Researcher: A tryptophan, large and aromatic, sits on a helix at this site on the antitoxin HicB from Acidipropionibacterium.

The target is MTVHQARTWVDTDGVWTIEVPSLTSPAPDGTSVPATGAATSWSGVESSARDLIAAWIDAEPGDVQVEVHVVVPDIVIELWHEGHDLEEQARRDLDRAARIRRHAASLARDAGYPSGATALALGISQQRVAQLAPGRRGRSGAGG

The starting minibinder is MKELYEKFLKFLKKYVTPEELEEFKKSKELKKAYSTLEEIEKDAGFISDSTLDKFARELAFKLKIERRKKAA

Backbone model:
């Protein structure tokens, strides 16, 4: 099954361009011109692409498989990528912060500070200390 | 005025021969494409060269395919 590739973008007048690069025809000057269609709305793009391809290959539109690729200005992609990279760095920083906070709570508990004293010192709840440094280490039946 | 029509034909000339142009100028398909271009210009307040070009490419393609089918 052949899946045709169509490219689409919108102009400043709101009209969508549809291009199917694999389907070409010669212009009078000898240049090769890709099959081109138009849609007046985004919702019409896929059906317009399907109709264009169907006409070229002499098939019914319902028998055409098309994958539509939306082309945007490079700056849109660049800004999106920048935002994504910042988000990924923030996640890494949050993960590191969580590991450091867990280590701090564990050090206090290992140094003999009970959960209540640890919570007061760190400015968090005792429940949070238990989450960060879970433990029965100081609660064994041996009175440790 | 007919400025939009003549501009559209200028773009269409890029994709068709002079003989095809005279045939296509009589076609129902060209009249329909032009009517749509007028609606776009009315709605947007202008029409881009890119839109004129893509309508010309689409029209030329469709009419050439129809000619090929009739010749077969």

Modeller: Every structure and binding effect here is computed, and none is measured. Mutations are always in the binder, which starts without a reliable modelled pose.

Researcher: With glutamine in place of Ala44 and alanine in place of Ile65, is binding tighter or looser?

Modeller: Far tighter, by prediction, making this the working design. A pose emerges with Gln44 hydrogen-bonding to the backbone of target Asp13 and Ala65 against target Trp56. The smaller side chain may let the helix approach, but either mutation could be responsible.

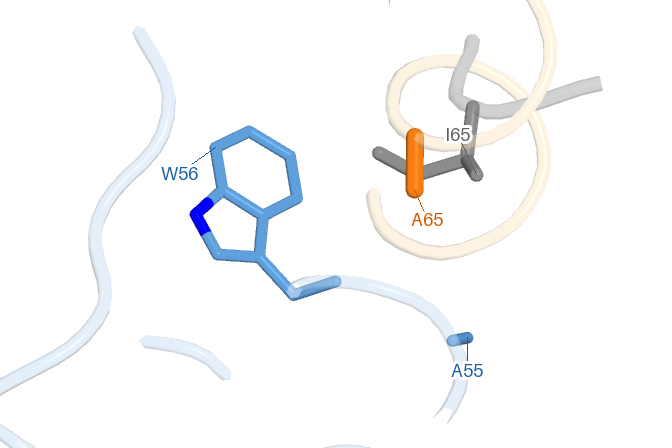
Alanine in place of Ile65 near Ala55 and Trp56, with the old side chain gray, the new orange and target residues blue. In every panel, a dashed line is a polar contact in that particular model; the text follows the consensus of the predictions, so the two can differ.

Researcher: What happens with arginine in place of both Glu58 and Lys69?

Modeller: Predicted binding deteriorates. Both arginines add backbone hydrogen bonds, to target Ala38 and Ala55 respectively, but Gln44 loses its own and Lys62 leaves target Leu52. The contacts give no clear cause.

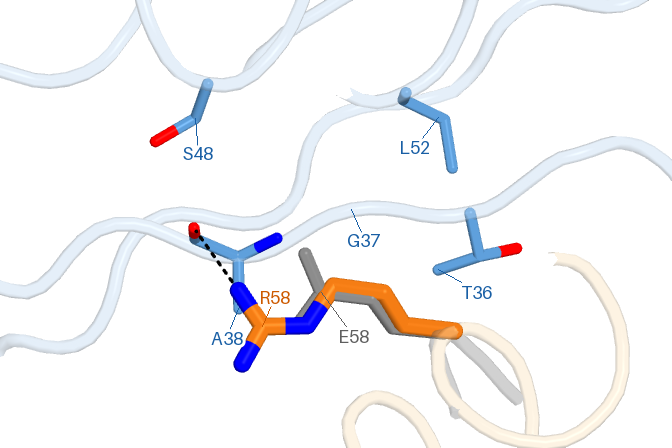
Arginine in place of Glu58, near target Gly37 and Ala38.

Researcher: Would valine in place of Ile40, serine in place of Thr51, alanine in place of Glu58 and arginine in place of Lys62 change binding?

Modeller: Yes, it is predicted to be far weaker. Position 40 loses target Thr40 and position 62 loses target Leu52, while the other two keep their partners. Thinner packing may contribute.

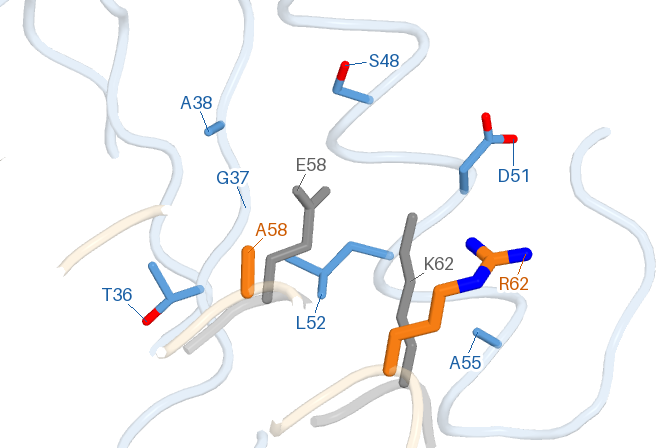
Alanine in place of Glu58 and arginine in place of Lys62, near target Gly37 and Leu52.

Researcher: Does threonine in place of Lys54 tighten or loosen binding?

Modeller: It tightens modelled binding and joins the working design. The lysine's salt bridge to target Asp11 and backbone bond to Val15 go, but threonine still hydrogen-bonds to target Thr17 and rests on Thr17 and Ala38. Binder Phe46 also reaches target Thr12. A compact side chain plausibly fits these strands better.

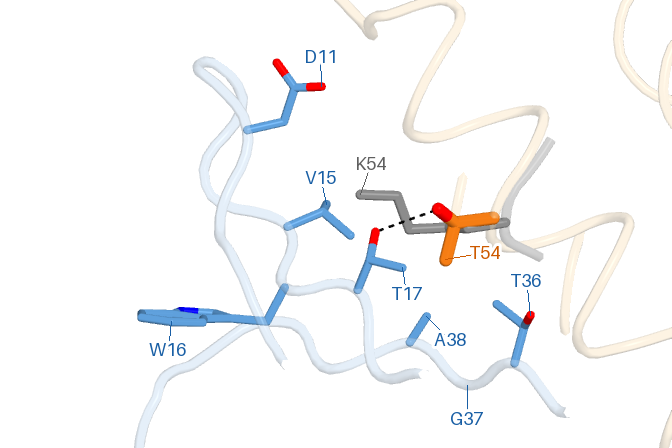
Threonine in place of Lys54, near target Asp11, Thr17 and Ala38.

Researcher: What follows from arginine in place of Lys14, lysine in place of Ile40 and Glu58, and glutamate in place of Arg57?

Modeller: Predicted binding deteriorates sharply, leaving no dependable pose. Arg57 had a salt bridge to target Glu19, which glutamate could repel, and Ile40 gave target Val15 a nonpolar partner. Both are suspects, neither isolated.

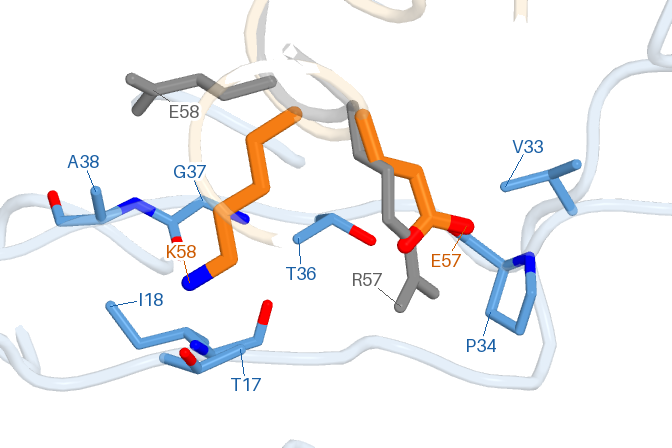
Glutamate in place of Arg57 and lysine in place of Glu58, laid onto the earlier pose near target Val33, Thr36 and Gly37.

Researcher: Would arginine in place of Lys64 and tyrosine in place of Arg68 make a difference?

Modeller: Yes, modelled binding is weaker. Position 64 keeps its backbone bond to target Pro26, but Tyr68 loses both the packing and the backbone bond that arginine made with target Trp56, the likelier cause.

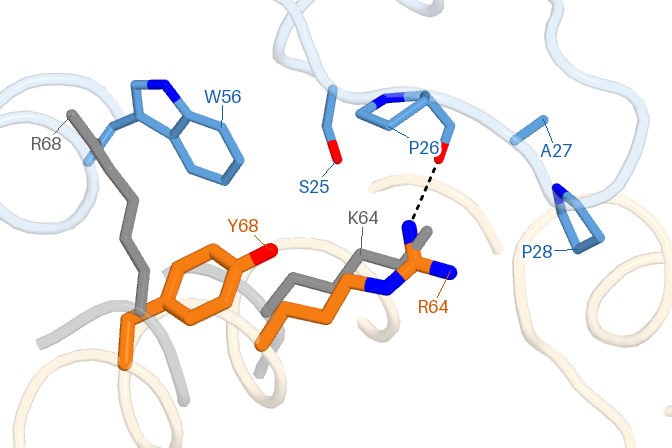
Arginine in place of Lys64 and tyrosine in place of Arg68, near target Pro26 and Trp56.

Researcher: Is binding tighter or looser with phenylalanine in place of Lys64?

Modeller: Neither, in the prediction, so the working design stands. The ring trades the hydrogen bond for packing on target Ser25, Pro26 and Trp56, while binder Glu58, Phe61 and Ala65 lose some contact. These effects may cancel.

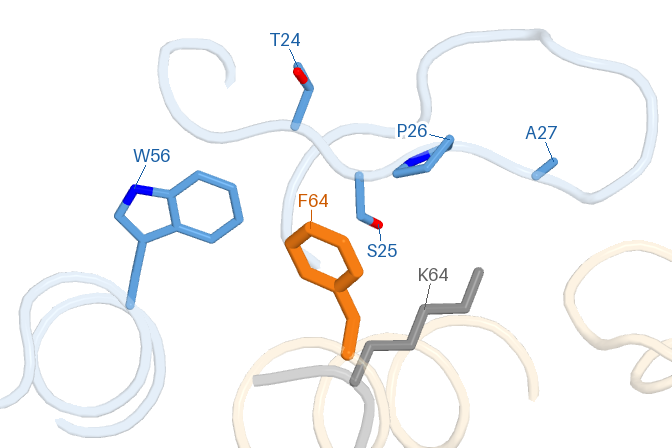
Phenylalanine in place of Lys64, near target Ser25, Pro26 and Trp56.

Researcher: What happens with tyrosine in place of Phe55, phenylalanine in place of Lys64, and lysine in place of Glu58 and Arg68?

Modeller: Predicted binding improves, and all four enter the working design. Tyr55 still lies on target Ala38, Lys68 keeps both Trp56 interactions, and Phe64 packs as it did alone. Lys58 keeps target Gly37 but loses Ala38. These contacts don't explain the gain.

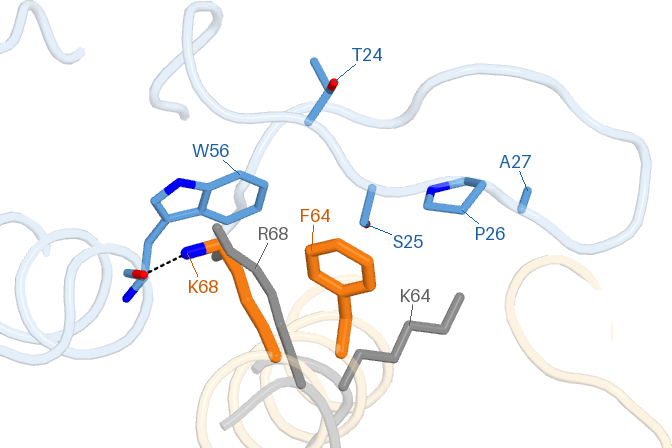
Phenylalanine in place of Lys64 and lysine in place of Arg68, near target Pro26 and Trp56.

Researcher: Would tyrosine in place of Phe46, isoleucine in place of Phe61, and glutamine in place of Lys58 and Lys69 alter binding?

Modeller: Yes, it is predicted to be much weaker, with no reliable pose. Phe61 lay against target Ala35, Leu52 and Trp56, Phe46 covered target Thr12 and Asp13, and Lys69 paired with target Asp58. Disturbing any of these could matter.

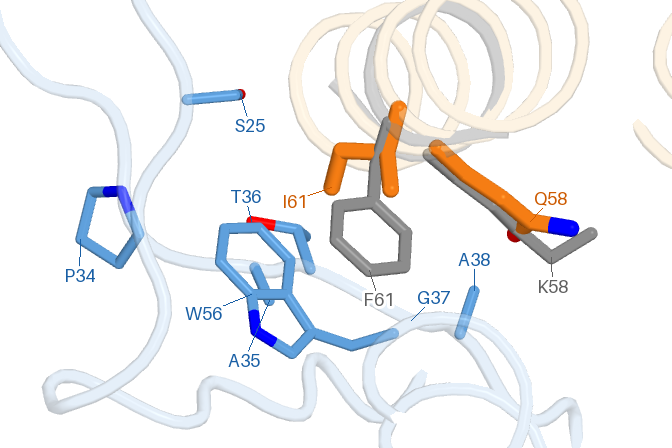
Isoleucine in place of Phe61 and glutamine in place of Lys58, laid onto the earlier pose near target Ala35, Gly37 and Trp56.

Researcher: Does arginine in place of Lys70 tighten or loosen binding?

Modeller: Neither; predicted binding is about equal, and the mutation is not kept. Neither side chain steadily touches the target.

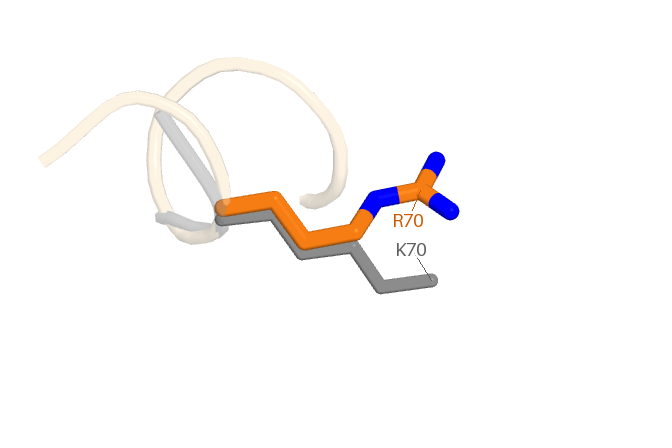
Arginine in place of Lys70, with no target residue close enough to draw.

Researcher: What happens with leucine in place of Glu20, plus arginine in place of Lys70?

Modeller: Modelled binding stays level, so the working design is unchanged. Position 20, on the second helix, also has no steady partner, which probably explains the tolerance.

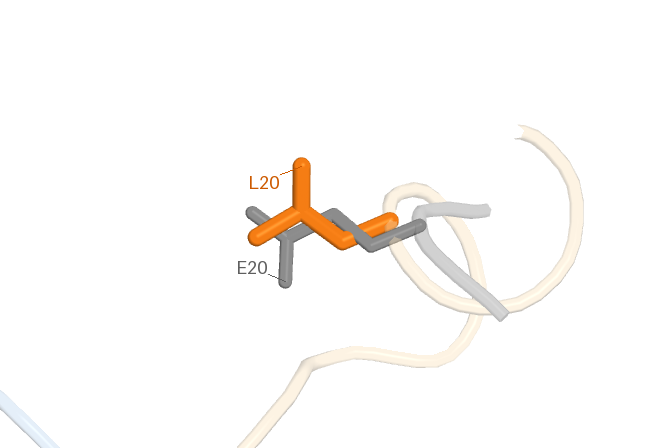
Leucine in place of Glu20, with no target residue close enough to draw.

Researcher: Would tyrosine in place of Lys14 and Phe46, alanine in place of Val16 and methionine in place of Phe61 change binding?

Modeller: Yes, predicted binding is far weaker and the pose becomes uncertain. Lys14 and Val16 only grazed the target's Pro28 loop, so suspicion falls on the two phenylalanines, again changed together.

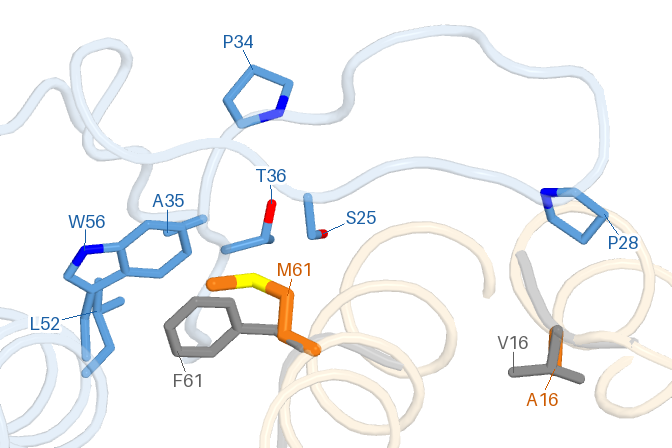
Methionine in place of Phe61 and alanine in place of Val16, laid onto the earlier pose near target Pro28, Leu52 and Trp56.

Researcher: Is binding tighter or looser with glycine in place of Lys68?

Modeller: Looser, by prediction. The lysine's packing and backbone bond to target Trp56 vanish, and Phe64 slips off target Pro26 and Trp56. Glycine may also loosen the helix. This lone mutation suggests the side chain matters.

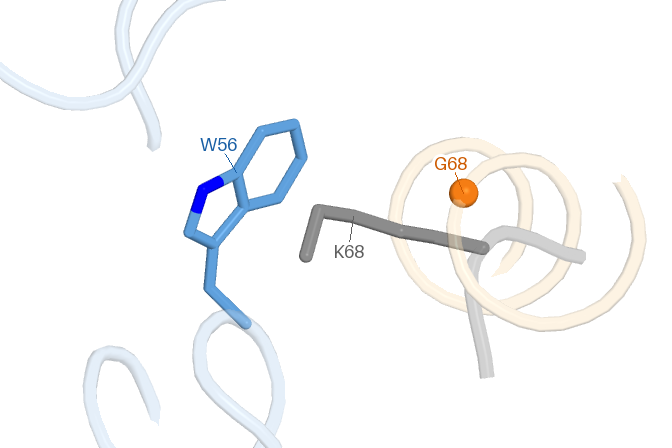
Glycine in place of Lys68, near target Trp56.

Researcher: What follows from serine in place of Gln44, leucine in place of Phe46 and Arg57, and glutamine in place of Phe61?

Modeller: Predicted binding deteriorates. Ser44 still touches target Asp13, but Leu46 loses target Thr12, and Leu57 gives up the Glu19 salt bridge and Thr36 hydrogen bond. Gln61 leaves target Leu52 and bonds to Ser25 and the backbone of Pro34 and Thr36, apparently without making up the losses.

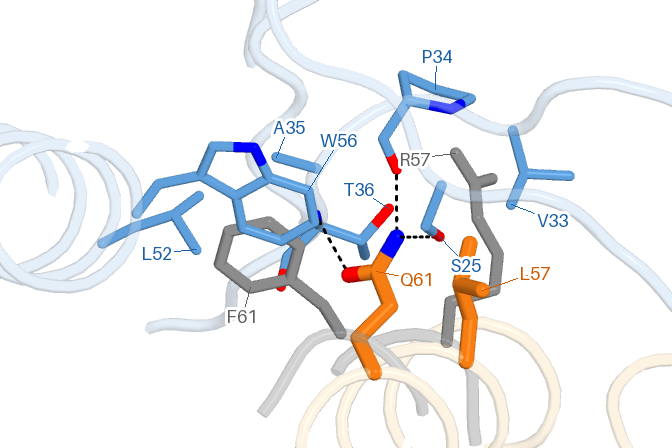
Glutamine in place of Phe61 and leucine in place of Arg57, near target Ser25, Thr36 and Leu52.

Researcher: Would glutamate in place of Lys14 and isoleucine in place of Tyr15 make a difference?

Modeller: Yes, modelled binding is weaker. Position 14 stays marginal, but isoleucine misses target Val33, where tyrosine rested. Phe61 shifts toward Val33 and off target Leu52, so the tyrosine may help position it.

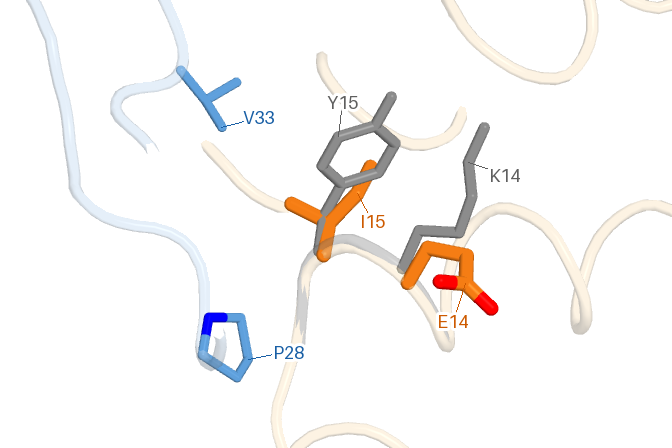
Isoleucine in place of Tyr15 and glutamate in place of Lys14, near target Pro28 and Val33.

Researcher: Is binding tighter or looser with glutamate in place of Tyr15, leucine in place of Gln44, lysine in place of Arg57 and valine in place of Phe61?

Modeller: Much looser, by prediction, with no trustworthy pose. Tyr15, Arg57 and Phe61 together covered the target strand from Val33 to Thr36, and the replacements may not fill that space.

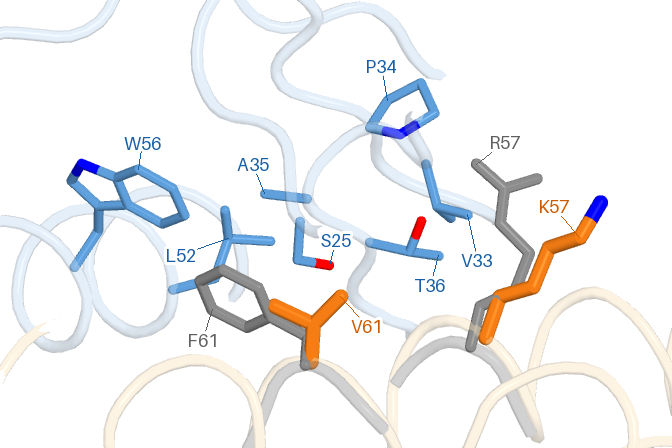
Lysine in place of Arg57 and valine in place of Phe61, laid onto the earlier pose near target Val33, Ala35 and Trp56.

Researcher: What happens with valine in place of Lys58 and lysine in place of Phe64?

Modeller: Predicted binding stays level, and the working design stands. Val58 touches target Thr36 as well as Gly37, while Lys64 trades ring packing for the backbone bond to target Pro26. Both positions seem accommodating.

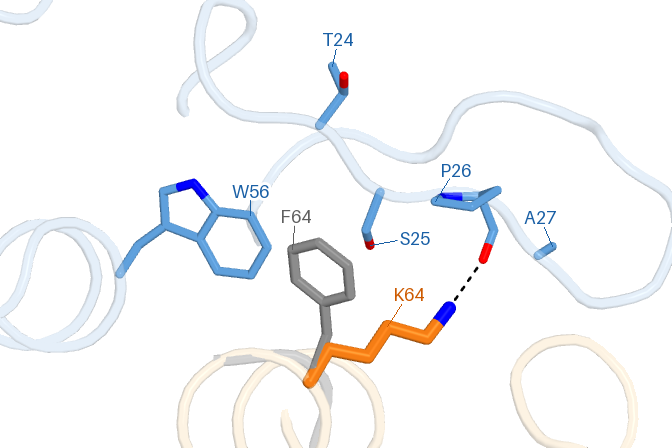
Lysine in place of Phe64, near target Ser25, Pro26 and Trp56.

Researcher: Would methionine in place of Gln44 and Lys68, tyrosine in place of Phe64 and isoleucine in place of Lys69 alter binding?

Modeller: Yes, it is predicted to be weaker. Met44 and Tyr64 keep their partners, but Met68 loses target Trp56 and Ile69 cannot form the salt bridge to target Asp58. Those losses are the likely cost.

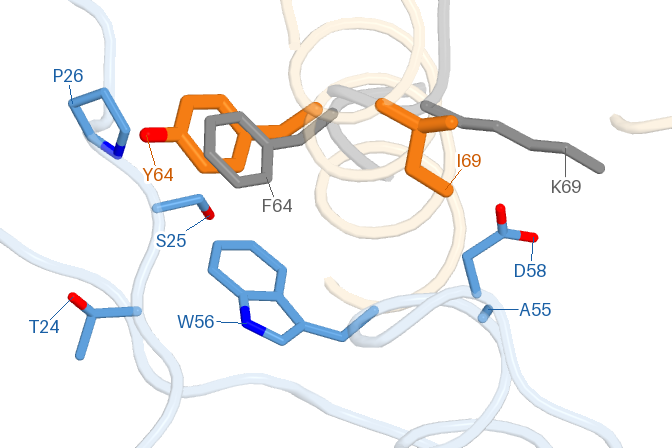
Tyrosine in place of Phe64 and isoleucine in place of Lys69, near target Pro26, Trp56 and Asp58.

Researcher: Which design is best overall?

Modeller: The working design, predicted to bind far better than the start. It carries Gln44, Thr54, Tyr55, Lys58, Phe64, Ala65 and Lys68.

Its sequence is MKELYEKFLKFLKKYVTPEELEEFKKSKELKKAYSTLEEIEKDQGFISDSTLDTYARKLAFKLFAERKKKAA

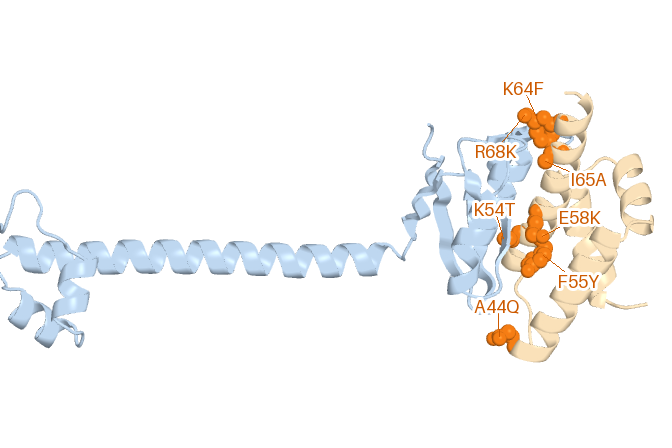
The final complex, with the target pale blue, the binder pale orange and side chains that differ from the start as orange spheres.

Researcher: What does this target want from a binder?

Modeller: The predictions favor a helix running from the target's strands to Trp56. It carries compact Thr54 against target Thr17, Arg57 against Glu19, aromatic Phe61 on Ala35, Leu52 and Trp56, small Ala65 beside Ala55, lysine or arginine at 68 for the Trp56 backbone, and Lys69 against Asp58. Binder Ser48, Ser50 and Thr51 offer hydroxyls to target Asp11 and Asp13, while binder Tyr15, Ile40 and Phe46 add packing. Positions 20, 58, 64 and 70 allow some variety.

The predictions disfavor losing the long, positive side chain at 68, or replacing Tyr15, Phe46, Arg57 or Phe61, though those four change only alongside other mutations. Extra hydrogen bonds alone do not ensure tighter predicted binding.